The target is thioredoxin from Ilyobacter.

Target sequence: MIQLEKDTFEEKVLENKGLVLVDFWSDKCEDCKALLPHVEELSEEFGDKIKFTKFNTIGAMKVAIKQKVLGLPTVAIYKDGEKIYELVKENATKENIKKMINEVL

Starting binder: GEEEERIVREFEAEIRRALRTFSERRAFEIMYRELVRLAERVPSERTISRLNSVFTRFFPDAASSAVRVRRR

A model of the two together, with the target as the first chain:
């Protein structure tokens, strides 16, 4: 799973002409950290169909706010550079993420 | 610093005024736009994080969702 930086987010997500999943997380977010290994498991199952990425919002809150990522965890799917689906906080479960993936494939 | 504390305090006061004046949805739209504007101008990531925390305290439902954002 690719770790995005604030200066590569635009190139790797917004300028990508395909399906990209972004796991927005923070070192200060316990639920986010608990979710990361589950998203990694999904990346092994679906990684040939969707590009899996993660984005740490520490030091990059401007980028997160501009993407309307206001709460954590947030798992979002972008298609052709546009966010088309997101799961936020208690809704960002492994089960819901898998359902979201299957809806956009 | 003193300037950053004032920015956070004034932002919270603006949210409270917007919620007294407009519907919750309208207040959210106005104050989200202000949050973006401040995040672009304020140099401190700590202060930007504090602004976001204040915002989500007043708009908790908007920060917790499971939605399709756009149709394809």
């Amino acid at each position: 799973m690719i770790q995005l930086e604030k200066d590569t987010f635009e190139e790797k997500v917004l300028e990508n002409k395909g399906l990209v999943l972004v796991d927005f997380w923070s070192d200060k977010c316990e639920d986010c950290k608990a979710l990361l290994p589950h998203v990694e498991e999904l990346s092994e199952e679906f990684g040939d169909k969707i590009k899996f990425t993660k984005f740490n919002t520490i030091g990059a809150m401007k980028v997160a706010i501009k993407q309307k990522v206001l709460g954590l965890p947030t798992v979002a799917i972008y298609k052709d550079g546009e966010k088309i689906y997101e799961l936020v906080k208690e809704n960002a479960t492994k089960e819901n993420i898998k359902k979201m993936i299957n809806e956009v494939l | 610093g003193e300037e950053e504390e004032r920015i956070v305090r004034e932002f919270e006061a603006e949210i409270r005024r917007a919620l007294r004046t407009f519907s919750e949805r309208r207040a959210f739209e106005i104050m989200y736009r202000e949050l973006v504007r401040l995040a672009e101008r304020v140099p401190s990531e700590r202060t930007i994080s504090r602004l976001n925390s204040v915002f989500t305290r007043f708009f908790p439902d908007a920060a917790s969702s499971a939605v399709r954002v756009r149709r394809r």

Every structure and every change in binding described here comes from a computer prediction, not from an experiment.

Q: What does A63V + S65D do to the starting binder?

A: Predicted binding stays about level, so the parent sequence is unchanged. Binder loop position 63 only grazes the target with either side chain. D65 loses the backbone hydrogen bonds S65 made to the target's V88 and N91, but binder S64 picks one up to N91, which may compensate.

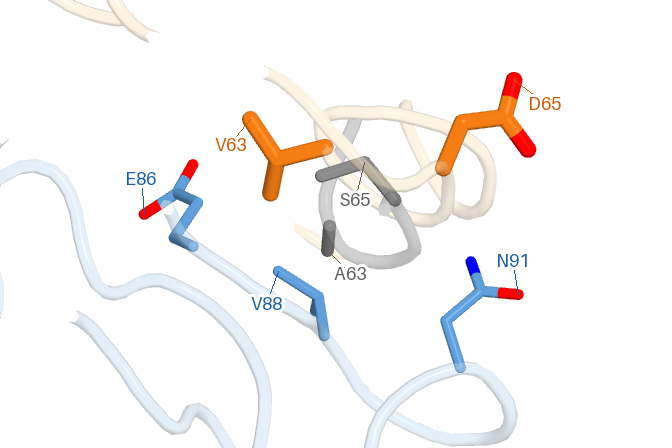
A63V + S65D near target E86, V88 and N91, with the old binder laid onto the new pose (old side chains gray, new ones orange, target residues blue). Throughout, dashed lines are the polar contacts of just the one model drawn; some don't hold up in repeat predictions, and the text doesn't count them.

Q: How does E45M + V67T fare?

A: It comes out far behind in the prediction, with no reliable binding pose. In the parent sequence, E45 hydrogen bonds to the backbone of target M61, and V67 pairs its backbone with target E86. Methionine lacks glutamate's hydrogen-bonding oxygens, a plausible cause, though V67T could also be responsible.

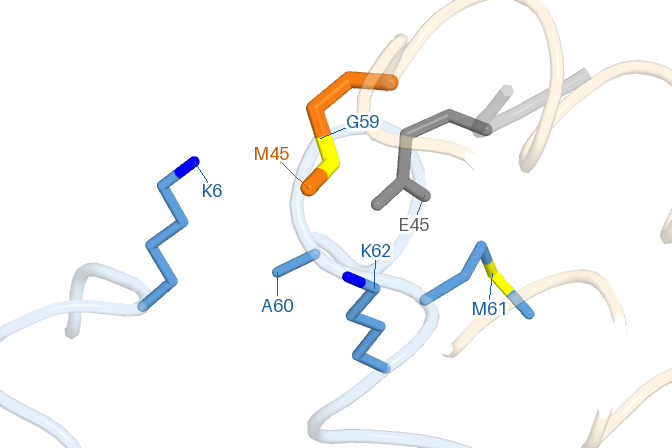
E45M with target K6, G59, A60, M61 and K62.

Q: What about A63R + V69T?

A: The pair is computed to be strongly unfavorable, and the binder's placement becomes uncertain. V69, on the binder's strand, had rested against target residues K83 to E86. Threonine makes that contact more polar, while arginine adds bulk and charge to the loop. Either could be the problem.

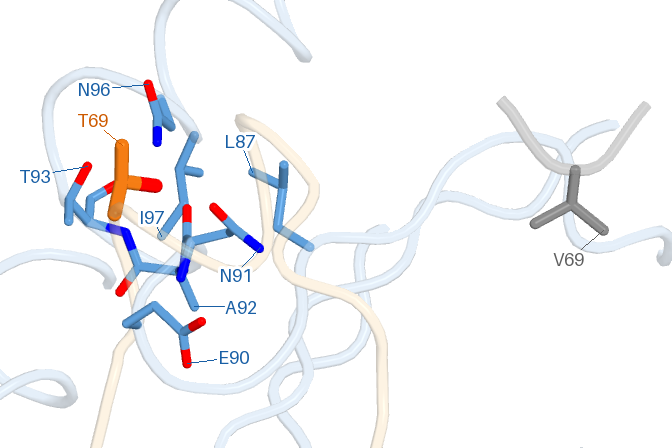
V69T laid onto the earlier design's pose, with target L87, E90, N91, A92, T93, N96 and I97.

Q: What happens with F28Y + E45N?

A: This design comes out behind in the prediction. F28, in the binder's second helix, lay against target K68 and L70, whereas tyrosine only brushes L70. N45 hydrogen bonds to the backbone of target G59 in place of M61. Both positions shift their contacts, so neither can be singled out.

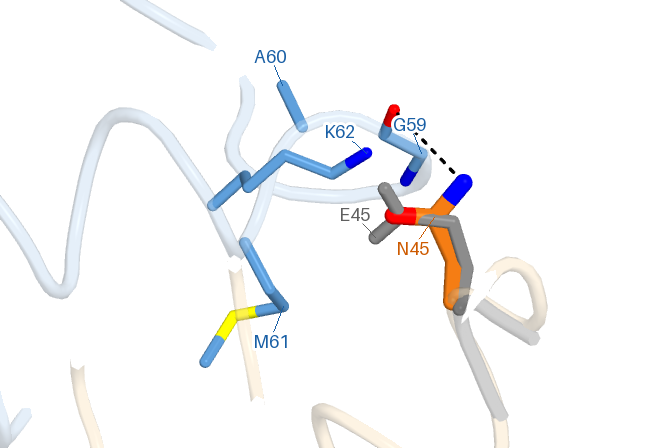
E45N with target G59, A60, M61 and K62.

Q: And E45D on its own?

A: It comes out ahead in the prediction and becomes the parent sequence. From the binder's third helix, glutamate hydrogen bonded only to the backbone of target M61, but aspartate reaches the backbones of G59, A60 and M61. Binder I48 also settles against M61.

Here a target loop turns into a helix, and helix starts typically expose backbone NH groups that suit a carboxylate. The shorter acid probably fits them better, enough to outweigh the binder strand's lost backbone bonds to target V88 and I84.

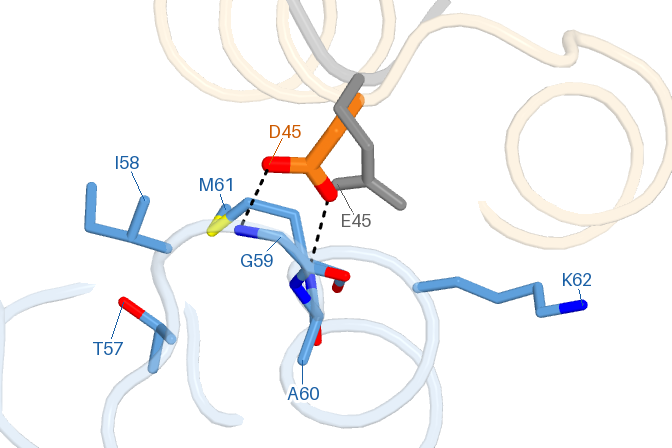
E45D with target T57 through K62.

Q: What is the effect of N52V + R71I?

A: The prediction puts it far behind. Binder N52 packed against target M61 and I65 and hydrogen bonded to the backbone of L70; valine keeps only the I65 contact. Binder D45 also loses its bond to M61. Position 71 goes from no stable contact to grazing target I84, so losing the asparagine is the likelier cause.

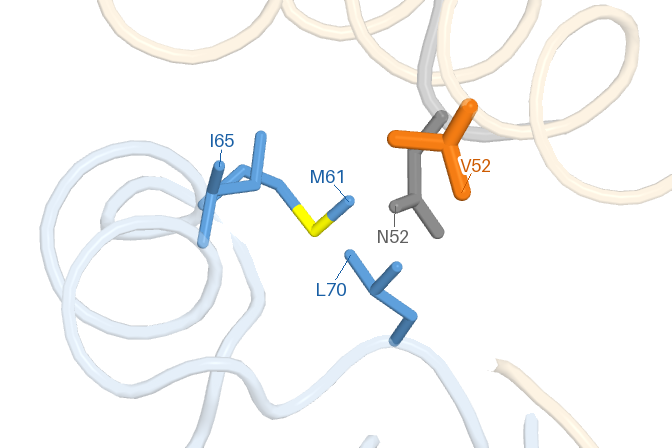
N52V with target M61, I65 and L70.

Q: What does D45F do?

A: It is computed to be highly unfavorable, and no dependable pose emerges. A phenyl ring cannot replace aspartate's hydrogen bonds to the target backbone at G59, A60 and M61. Because this mutation comes alone, it is good evidence that the spot suits a small hydrogen-bond acceptor over hydrophobic bulk.

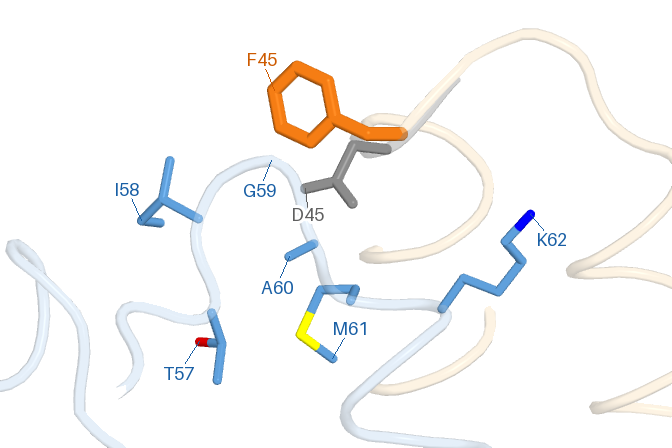
D45F laid onto the earlier design's pose, with target T57 through K62.

Q: How does Y32R + S64K turn out?

A: It falls far behind in the prediction, without a credible pose. Binder Y32 had hydrogen bonded to the backbone of target I65 and leaned on K68 and L70, while S64 had a hydrogen bond to target E90. Replacing the ring with a positive charge beside a target lysine may be costly, but S64K is not tested separately.

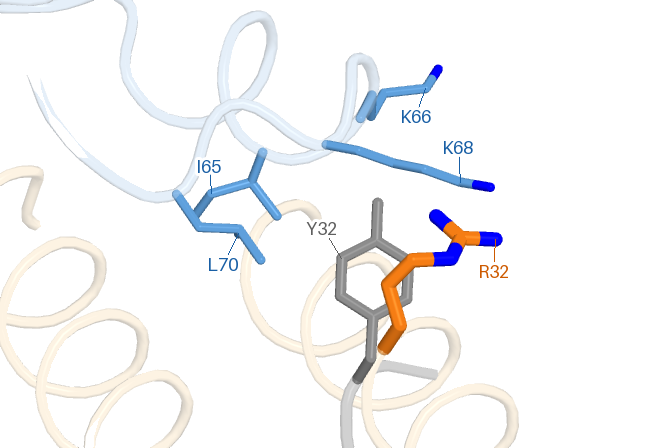
Y32R with target I65, K66, K68 and L70.

Q: What about L35F + E40Y, both in the second helix?

A: Together they are computed to be very unfavorable, and the model cannot dock the binder with confidence. L35 had nestled against target I65, and E40 formed a salt bridge with target K66. The aromatic rings may crowd this face, and tyrosine also gives up the charge.

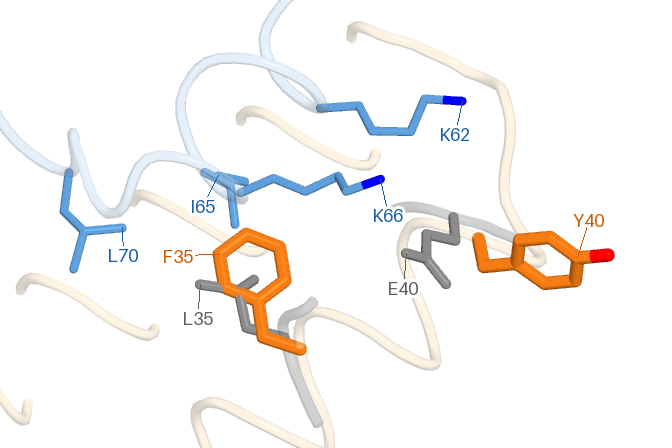
L35F + E40Y laid onto the earlier design's pose, with target K62, I65, K66 and L70.

Q: What comes of T56V + V67R?

A: The pair is computed to be favorable, and both mutations join the parent sequence. Binder position 56 touches target L70 before and after, and swapping a hydroxyl for a methyl should suit a leucine neighbor. R67 gives up valine's packing on target L87 and only skims Y85 and E86, though its charge may complement the glutamate. The contacts do not settle which mutation helps.

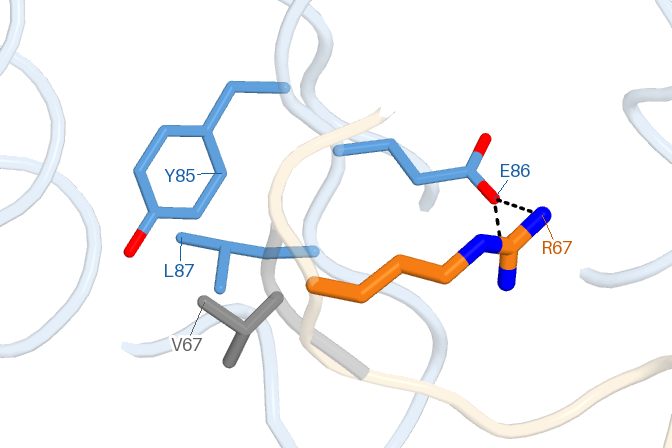
V67R with target Y85, E86 and L87.

Q: Does A66P change anything?

A: The prediction is essentially unchanged, and the alanine stays. A66, on the binder's strand, lightly touches target E86, and proline adds glancing contacts with V88 and N91. Proline has no backbone NH to donate, but the alanine was making no hydrogen bond to the target, which may explain the tolerance.

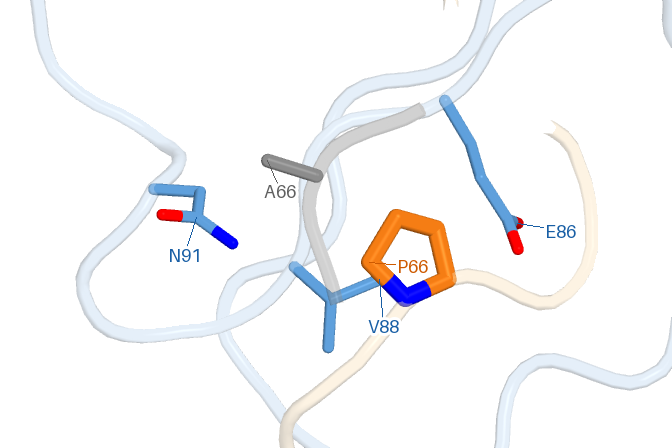
A66P with target E86, V88 and N91, the old binder laid onto the new pose.

Q: What does S64D do in the binder's loop?

A: It lands far behind in the prediction. In this parent sequence, serine only brushes target V88, K89 and E90. Aspartate puts a negative charge close to E90, and repulsion is the likely explanation. Even a residue that seems to contribute little can do harm when it carries the same charge as its neighbor.

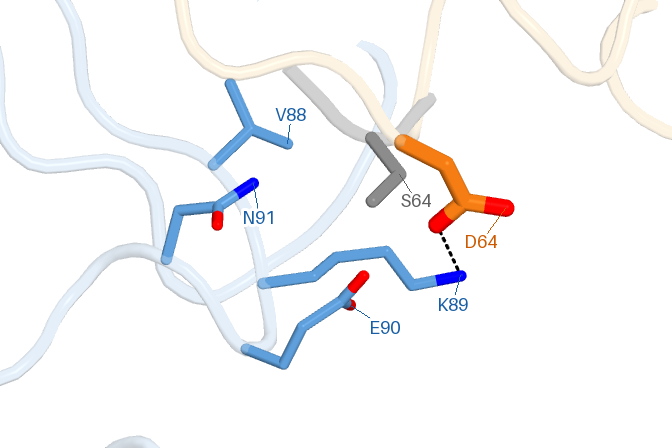
S64D with target V88, K89, E90 and N91.

Q: How does V69M compare with the parent sequence?

A: The two are about even in the prediction, so methionine is not adopted. Valine here rests on target Y85, while methionine lies across K83, I84 and E86. The longer side chain reaches more of the target's strand but leaves Y85, perhaps an even trade.

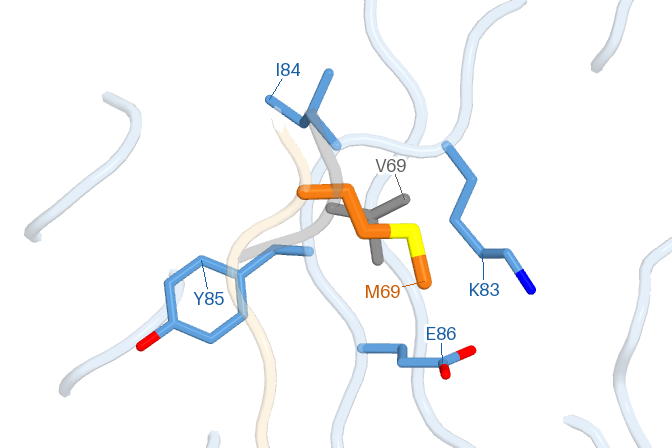
V69M with target K83, I84, Y85 and E86.

Q: What happens with A63D + R67N?

A: This design is computed to be strongly unfavorable, with no trustworthy pose. Binder A63 had sat lightly by target G71, V88 and K89, and R67 by Y85 and E86. Such faint contacts do not explain the result, although both mutations make the binder more negative near target E86 and E90.

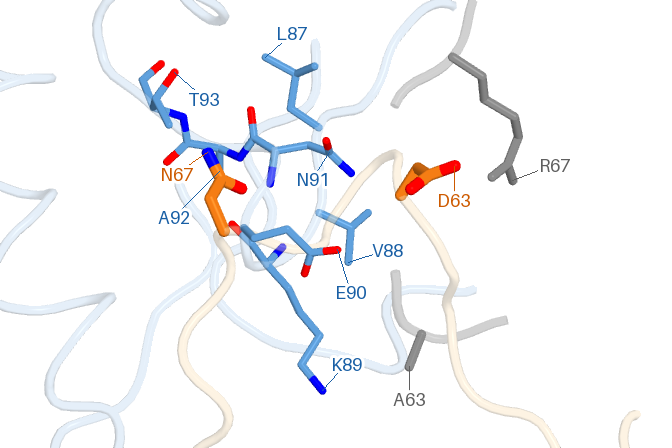
R67N + A63D laid onto the earlier design's pose, with target L87 through T93.

Q: What about I48L + V69F?

A: It comes out ahead in the prediction, and the parent sequence takes both mutations. In the binder's third helix, I48 touched target M61, and leucine extends that contact to K62. F69 trades valine's contact with target Y85 for K83 and I84.

Nearby, binder A39 now meets target I65, though N52 leaves it, and E40 adds a salt bridge to K62. A closer fit against the target's helix may contribute, as may the ring on its strand, but the credit cannot be divided.

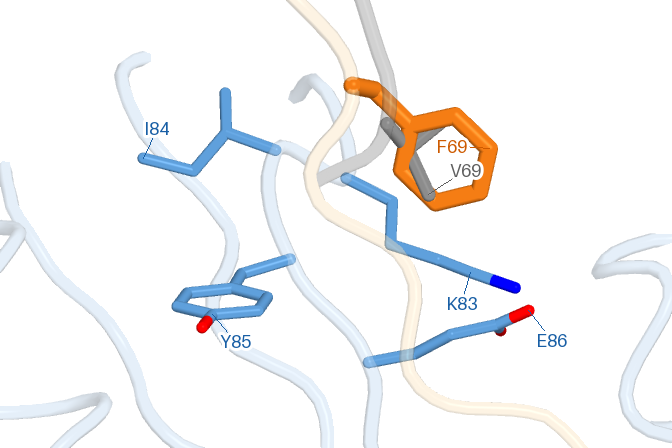
V69F with target K83, I84, Y85 and E86.

Q: How does E40N + S49T fare?

A: It ties with the parent sequence in the prediction and is not kept. N40 replaces glutamate's salt bridges to target K62 and K66 with a hydrogen bond to K66, while position 49 still only grazes target M61. Elsewhere, binder R67 gains a salt bridge to E86 and F69 reaches Y85, possibly offsetting the loss.

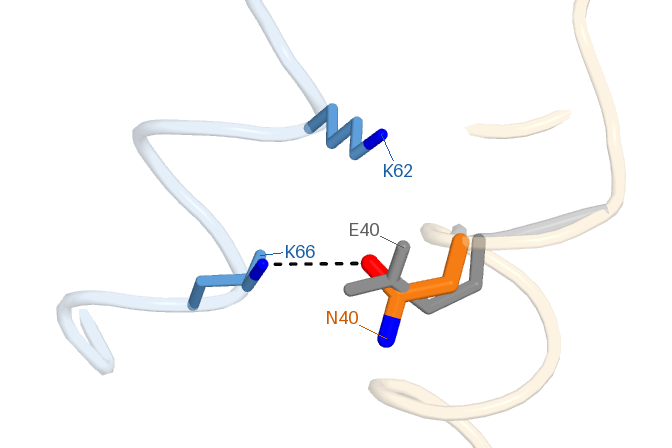
E40N with target K62 and K66.

Q: What is the result of V36E + F69Y?

A: The pair is computed to be unfavorable. Binder position 36 remains at the fringe of target I65 and K66. Y69 keeps the ring's packing on target K83 and I84, and adds hydrogen bonds to E86 and the I84 backbone. The contacts do not explain the decline, a reminder that extra hydrogen bonds need not improve a design.

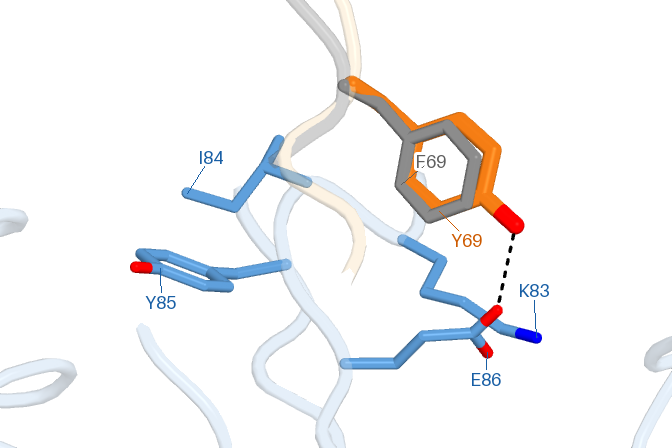
F69Y with target K83, I84, Y85 and E86.

Q: What does L48E + A62G do?

A: The prediction places it far behind and leaves the pose unresolved. Binder L48 had covered target M61 and K62, and a charged glutamate is probably a poor partner for the methionine. A62 had only slight contact with target L70, but glycine could also loosen the binder's loop.

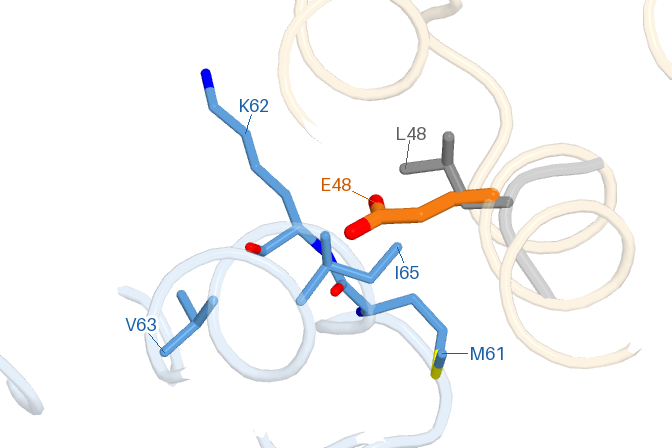
L48E laid onto the earlier design's pose, with target M61, K62, V63 and I65.

Q: What about E40Q + R68F?

A: It is computed to be highly unfavorable. Q40 loses the salt bridges to target K62 and K66 and hardly reaches either lysine. F68 only skims target Y85 and M100, where arginine had packed firmly on Y85. The design with asparagine at 40 held level without that charge, so the lost salt bridges may not be the whole story.

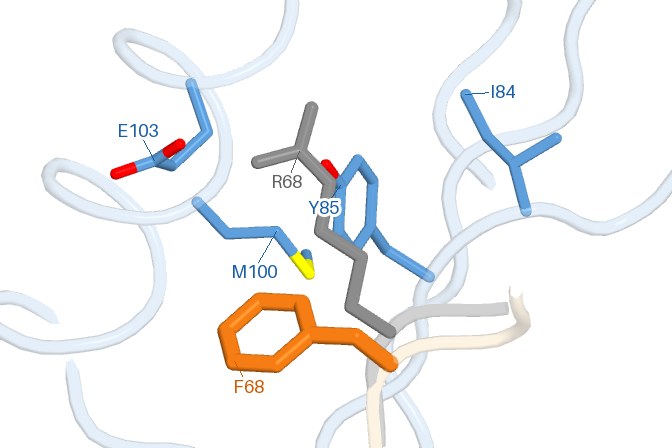
R68F with target I84, Y85, M100 and E103.

The best design overall carries E45D + I48L + T56V + V67R + V69F. It comes out far ahead of the starting binder in the prediction, with a confidently modelled interface.

Final sequence: GEEEERIVREFEAEIRRALRTFSERRAFEIMYRELVRLAERVPSDRTLSRLNSVFVRFFPDAASSARRFRRR

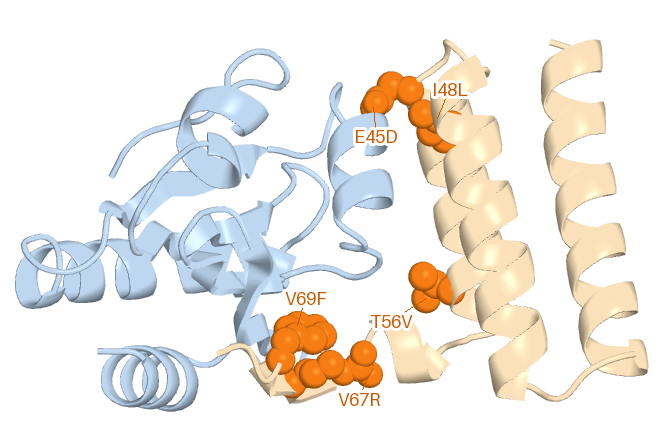
The whole final complex, with the target pale blue, the binder pale orange and the side chains that differ from the start as orange spheres.

For this target, the predictions favor a short acid at binder position 45, facing the backbone of target G59, A60 and M61. That is the best-isolated lesson. They also favor hydrophobic cover for target M61, I65 and L70, supplied by binder F28, Y32, L35, A39, L48, F55 and V56. Within that patch, Y32 and N52 provide polar groups for the target's backbone, and E40 pairs with target K62 and K66, although asparagine appears tolerable there.

Along the target's strand from K83 to E86, the favored binder has arginines at 67 and 68 and a hydrophobic residue at 69, preferably phenylalanine, though these preferences rest mostly on paired mutations. The clearest things to avoid are an aromatic ring at 45 and a negative charge at 64, beside target E90. With less certainty, the predictions also argue against charged residues at 32, 48 or 63, aromatics at 35 and 40, and giving up the hydrogen bond from N52.